# Substitutions in a minibinder against RimM

The target is ribosome maturation factor RimM from Sphingobacteriaceae.

Target sequence: MKSEEFVEIGYITKTHGLKGDVQVAFSYHEPEKLKMNAVFLEIGGKMVPYFVSSFKLSQQTTGYFLFEDIDHIDKAKALVKKRIFLQQKTMPKKKKEEFTFKDLQGFVVVDLQHGELGQIESVREYPQQFLATVNYQEKEVLFPLSEDFIEDIDIANRILKIELPEGLLDVYLS

Starting binder, 72 residues: DESEEERREEKKRKIRRMARFMPILIILAQIRREIMEEGGDDEDDRIMRKIDKIMKKLMEKLEKWMEELEKQ

None of these binders has been made or tested; all structures and binding effects are predictions.

## K71G

Binder Lys71, at the end of helix 2, has no stable target contact. Its glycine mutant is predicted to bind much like the starting design, which remains the reference. Gly71 makes no contact either.

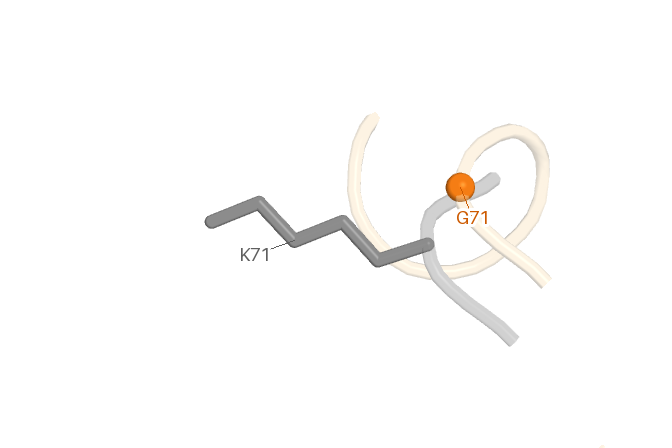
K71G, with no target residue in range; close-ups show old side chains in gray, new ones in orange and target residues in blue. Each close-up shows one of several predicted models, with close polar atoms joined by dashes; only those that persist from model to model count as bonds in the text.

## D42A

Binder Asp42, early in helix 2, also lacks a lasting contact. Alanine is expected to be neutral and is not kept. It too stays clear of the target.

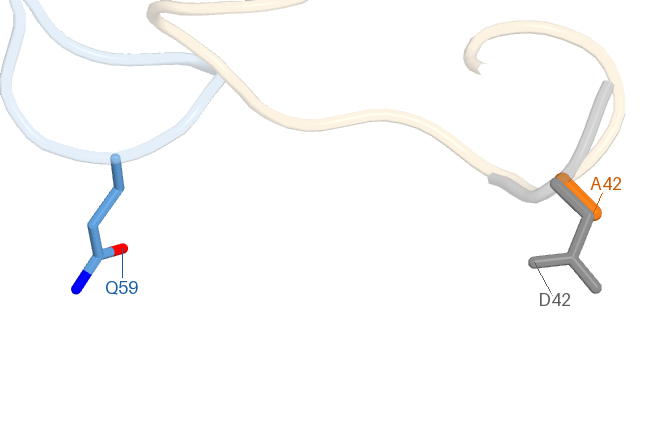
D42A with target Gln59.

## R17E and R46D

Binder Arg17 in helix 1 rests against target Glu166, and Arg46 in helix 2 forms a salt bridge with target Glu140. Reversing both charges gives a predicted loss, so the reference stands. Glu17 sits near the like-charged Glu166, and Asp46 loses the bridge. These acidic patches probably favor positive partners, though neither substitution is tried alone.

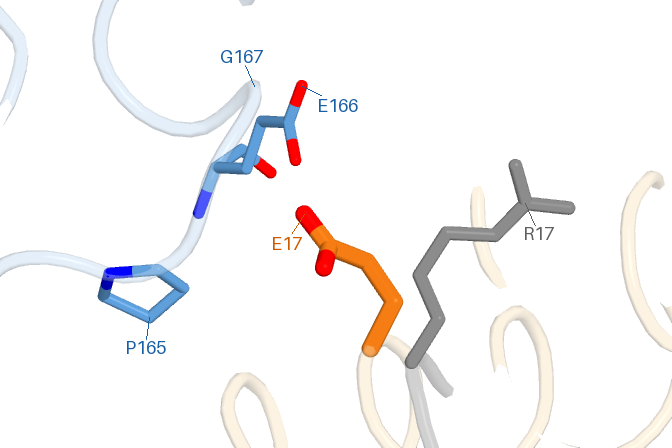
R17E with target Pro165, Glu166 and Gly167.

## D42Y

The binder's uninvolved Asp42 now becomes tyrosine. Predicted binding holds level, and the reference stays. Even this large ring finds no steady partner, suggesting that the position lies outside the interface.

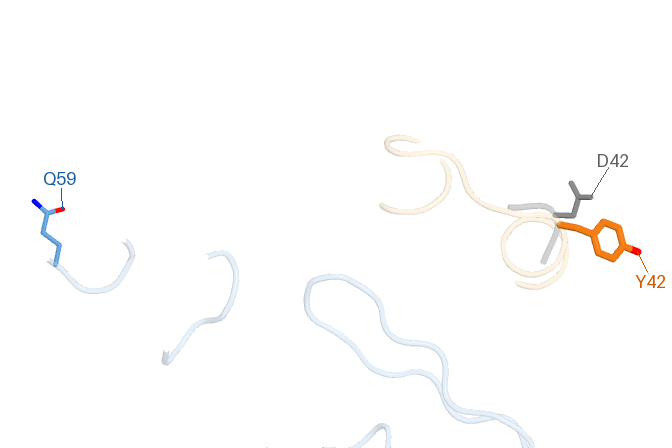
D42Y with target Gln59.

## E34Y and L58I

Binder Glu34 in helix 1 touches target Pro127, while Leu58 in helix 2 lies against target Leu168 and Val171. Together the substitutions are expected to help, and this mutant becomes the reference. Tyr34 reaches target Tyr126 as well as Pro127, and Ile58 keeps the leucine's partners. Ring-against-ring packing is a plausible source of the gain, but the two effects cannot be separated.

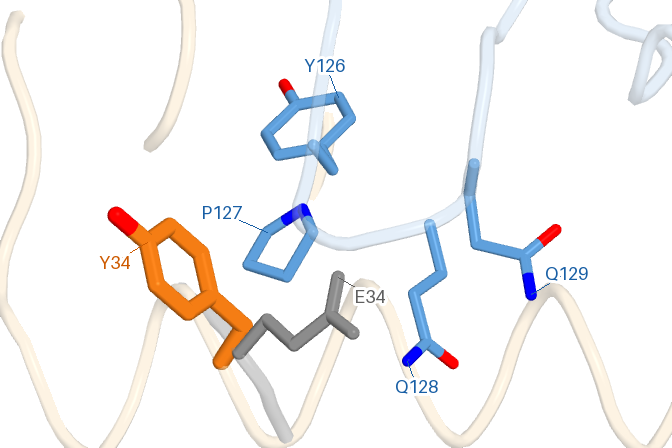
E34Y with target Tyr126, Pro127, Gln128 and Gln129.

## F21N

Binder Phe21 in helix 1 covers target Pro165, Glu166, Gly167 and Leu168. Asparagine is expected to hurt and is dropped. It only grazes Pro165 and Glu166, and binder Arg20 and Pro23 also lose some packing. A small polar amide probably cannot replace the ring's broad nonpolar face.

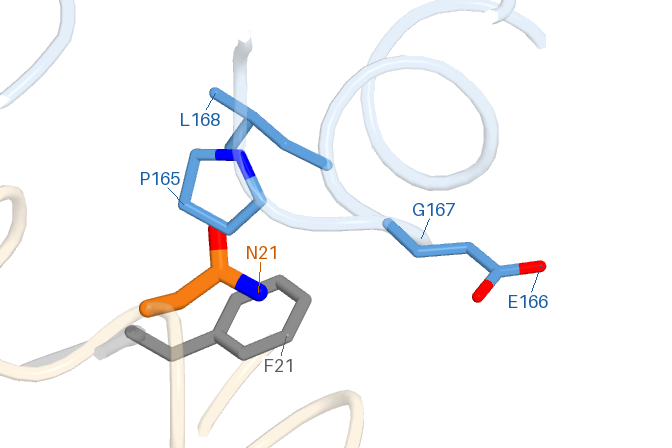
F21N with target Pro165 through Leu168.

## I27Y and D44W

Binder Ile27 in helix 1 contacts target Gln129 and Pro144. Binder Asp44 in helix 2 forms a salt bridge with target Arg124 and both touches and hydrogen-bonds to Tyr126. The mutant shows a large predicted loss and is set aside.

Tyr27 adds packing against target Ser146 and Phe149 and a hydrogen bond to Asp148. Trp44, however, retains only the packing on Tyr126, and binder Asp41 loses its own bridge to Arg124. The broken polar network may outweigh the added contacts, although either substitution could be responsible.

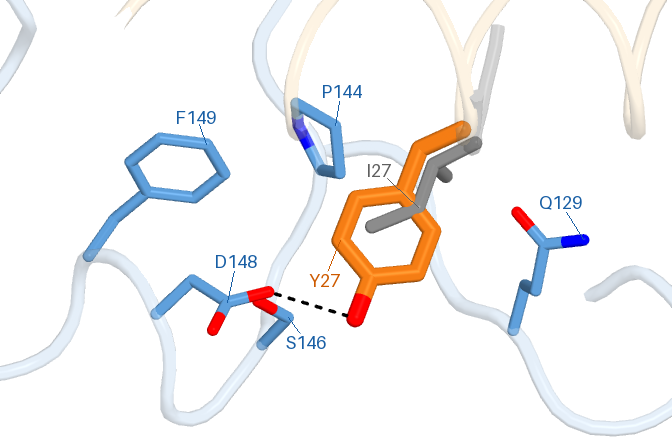
I27Y with target Gln129, Pro144, Ser146, Asp148 and Phe149.

## L28R

Binder Leu28 in helix 1 just brushes target Leu131. Arginine brings a predicted gain and joins Tyr34 and Ile58 in the new reference. Arg28 has no stable target contact, so its own interactions do not explain the result.

The effect may be indirect. Binder Arg20 gains a hydrogen bond to the backbone of target Asp148, while binder Pro23 and Ile47 reach target Ser146 and Leu131, respectively. Binder Phe21 and Ile24 give up some packing.

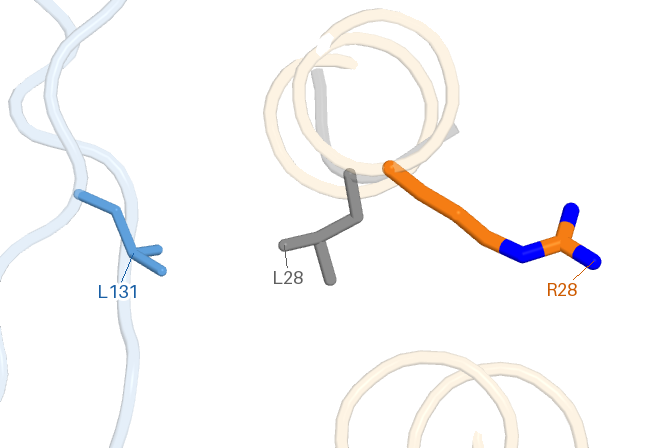
L28R with target Leu131.

## I26L and I27V

In binder helix 1, Ile26 skims target Gln129, and Ile27 sits against target Gln129, Leu131 and Pro144. These conservative substitutions are expected to hurt badly, and neither is kept. Leu26 remains marginal, while Val27 retains only Leu131. Valine's shorter reach is the likelier cause, though it is not isolated.

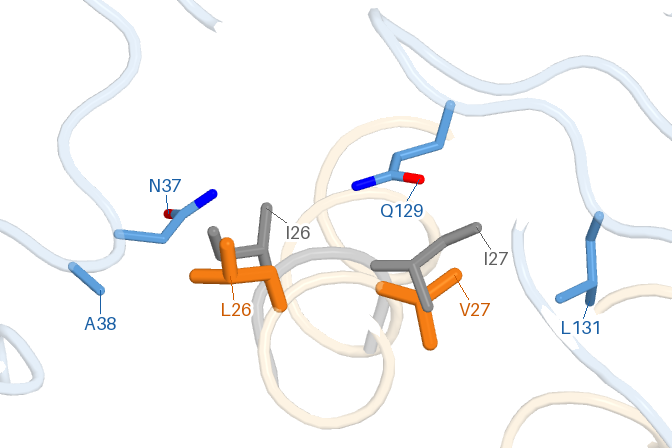
I26L and I27V with target Asn37, Ala38, Gln129 and Leu131.

## K50I

Binder Lys50 in helix 2 lies along target Glu140, Leu142 and Tyr172, forming a salt bridge and a backbone hydrogen bond with Glu140. Isoleucine gives a predicted loss, leaving the reference in place. Ile50 merely touches Glu140. Lysine appears to suit this mixed surface because its long chain packs while its charged tip makes polar bonds.

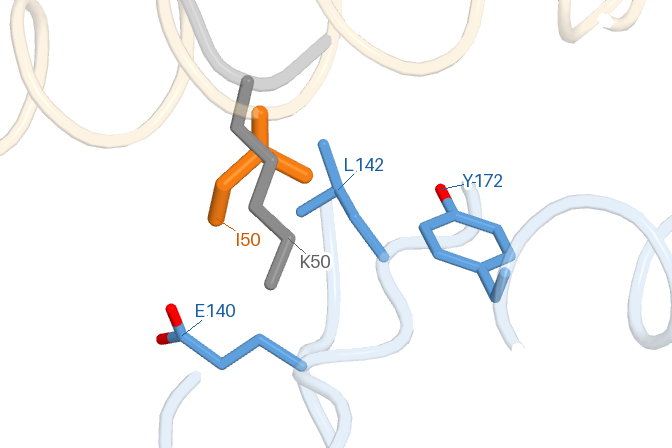
K50I with target Glu140, Leu142 and Tyr172.

## R20K and P23G

In binder helix 1, Arg20 hydrogen-bonds to the backbone of target Asp148 and Glu163 and touches Pro165. Binder Pro23 nestles against target Ser146, Asp148 and Phe149. A large predicted loss rules this mutant out.

The binder shifts on the target. Lys20 trades the backbone bonds for a salt bridge to Asp148, and Gly23 has no lasting contact. Arginine's branched hydrogen-bonding group and proline's rigid ring may both help seat the helix, but their shares are unresolved.

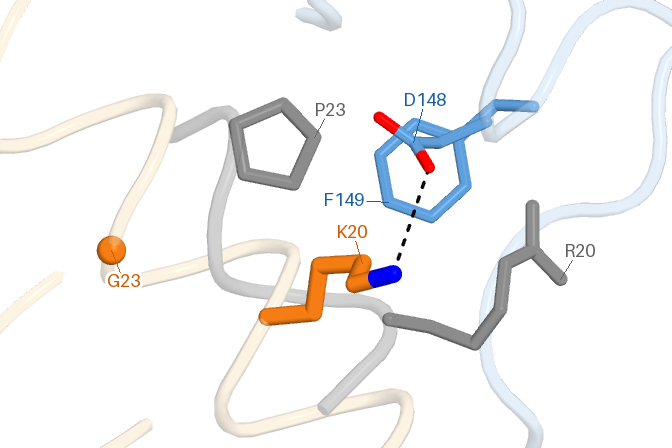
R20K and P23G with target Asp148 and Phe149.

## R28F and D41S

Binder Arg28 has no steady partner, while Asp41, in the loop between the helices, bridges to target Arg124. Predicted binding is about unchanged, so the reference stays. Phe28 packs against target Leu131 and Leu142, and Ser41 exchanges the bridge for contacts with target Tyr11 and Arg83. The effects may cancel, or both may be small.

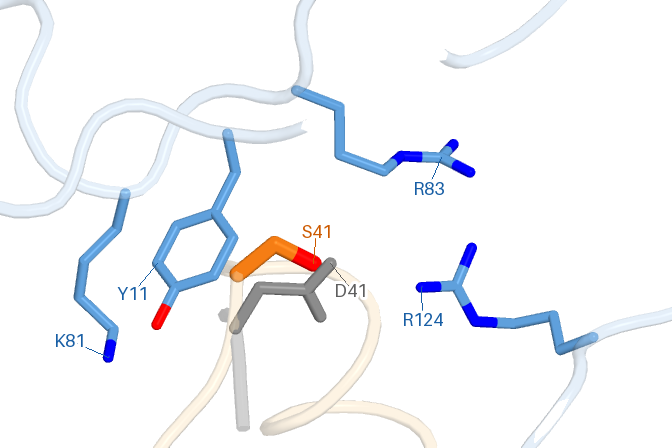
D41S with target Tyr11, Lys81, Arg83 and Arg124.

## E38Y

Binder Glu38, late in helix 1, makes no persistent contact. Tyrosine is expected to make little difference and is not adopted. It barely reaches target Ser58, probably burying too little surface to matter.

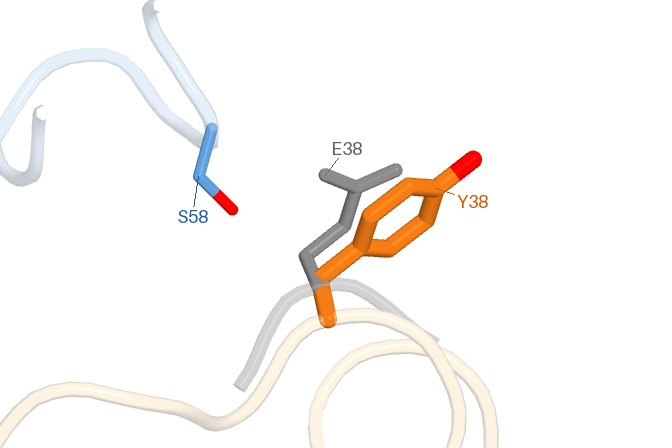
E38Y with target Ser58.

## A29Q and E63A

Neither binder Ala29 in helix 1 nor Glu63 in helix 2 engages the target. The mutant is predicted to match the reference, which is retained. Both new side chains also stay off the interface.

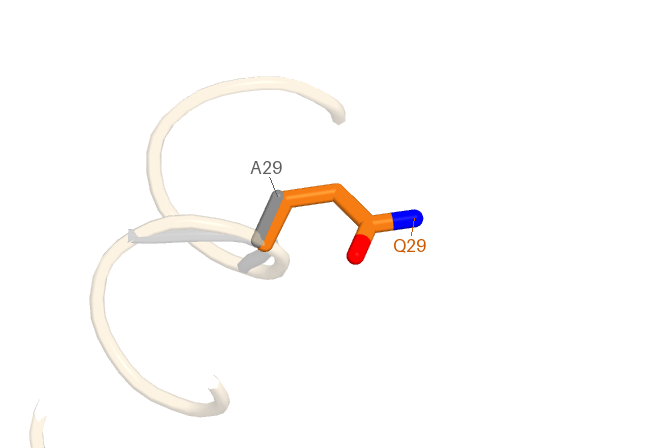
A29Q, with no target residue close enough to draw.

## D41E

This substitution lengthens binder Asp41, the loop's partner for target Arg124. The predicted effect is neutral, and aspartate stays. Glu41 preserves the bridge, touches target Gln59 and hydrogen-bonds to Thr62. The extra contacts bring no evident benefit, perhaps because the loop is exposed and flexible.

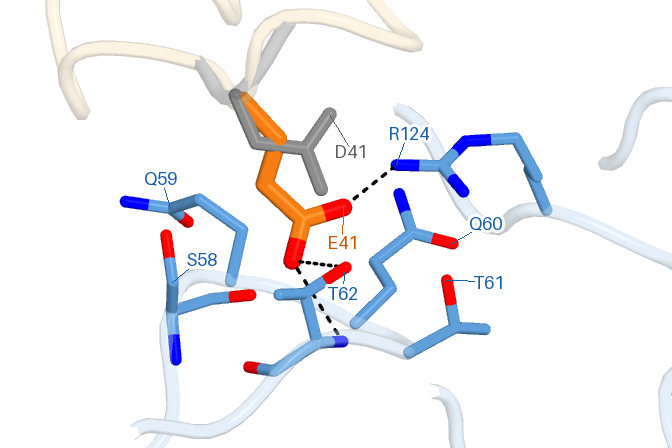
D41E with target Ser58 through Thr62 and Arg124.

## I27M and I31M

In binder helix 1, Ile27 contacts target Gln129, Leu131 and Pro144, and Ile31 leans on target Tyr126. The methionines leave predicted binding about level and are not carried forward. Met27 keeps Leu131 and Pro144 and hydrogen-bonds to Gln129 through its backbone, while Met31 still meets Tyr126. Flexible nonpolar chains apparently fill these sites adequately.

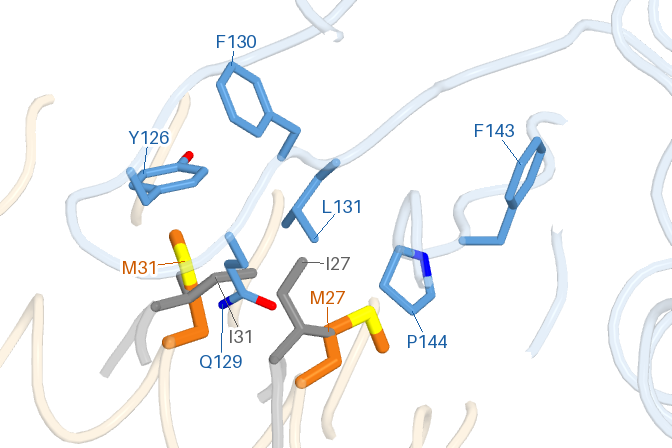
I27M and I31M with target Tyr126, Gln129, Phe130, Leu131, Phe143 and Pro144.

## D44N

Binder Asp44 holds target Arg124 through a salt bridge and Tyr126 through packing and a hydrogen bond. The similarly sized asparagine is expected to hurt greatly and is discarded. Asn44 hydrogen-bonds to both residues but loses the bridge, and distant binder Arg17 and Arg20 also lose contacts. The negative charge is probably what matters, consistent with the predicted loss in the mutant containing D44W.

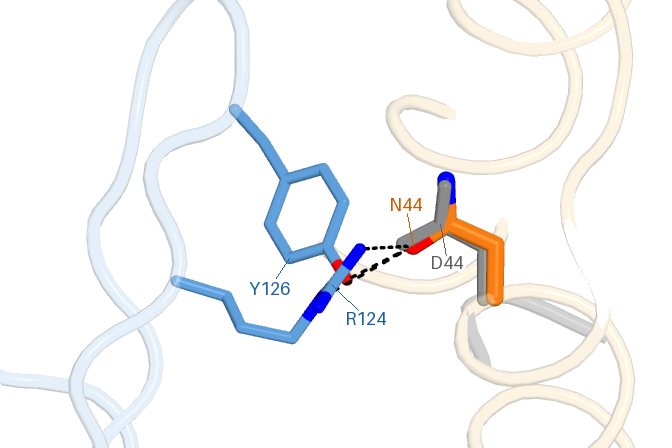
D44N with target Arg124 and Tyr126.

## The best design

The best design carries L28R, E34Y and L58I. It is predicted to bind far better than the starting binder, with a confidently modelled interface.

Final sequence: DESEEERREEKKRKIRRMARFMPILIIRAQIRRYIMEEGGDDEDDRIMRKIDKIMKKIMEKLEKWMEELEKQ

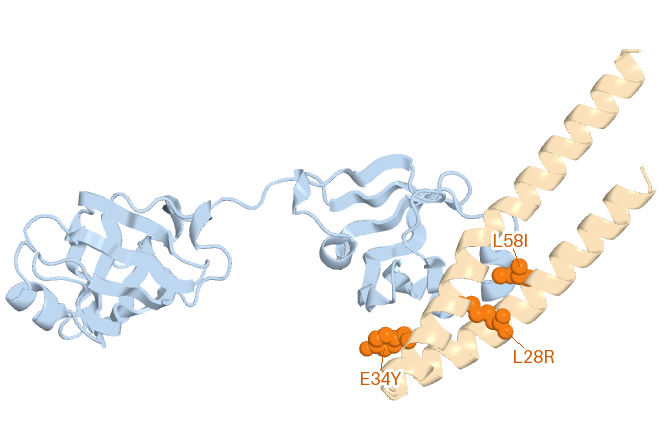
The final complex, with the target in pale blue, the binder in pale orange and side chains that differ from the start as orange spheres.

## What this target wants from a binder

The predictions favor a nonpolar core flanked by matched charges. Single substitutions give the clearest support to binder Asp44 against target Arg124 and Tyr126, binder Lys50 against target Glu140, and binder Phe21 over target Pro165 and Leu168. These call for an acid, a long positive side chain and a broad hydrophobic one, respectively. Arginine is also favored over leucine at binder position 28, for unclear reasons.

Paired substitutions support binder Arg20 and Pro23 near target Asp148, isoleucine or methionine at binder 27 reaching target Leu131 and Pro144, and binder Tyr34 beside target Tyr126 and Pro127, introduced with Ile58. They also favor positive residues at binder 17 and 46, facing target Glu166 and Glu140.

The models argue against neutralizing binder 44 or 50, making 21 small and polar, and, less certainly, shortening 27, replacing Arg20 and Pro23 together, or placing acids at 17 and 46. Binder positions 29, 38, 41, 42, 63 and 71 tolerate the changes tried but offer no predicted gain.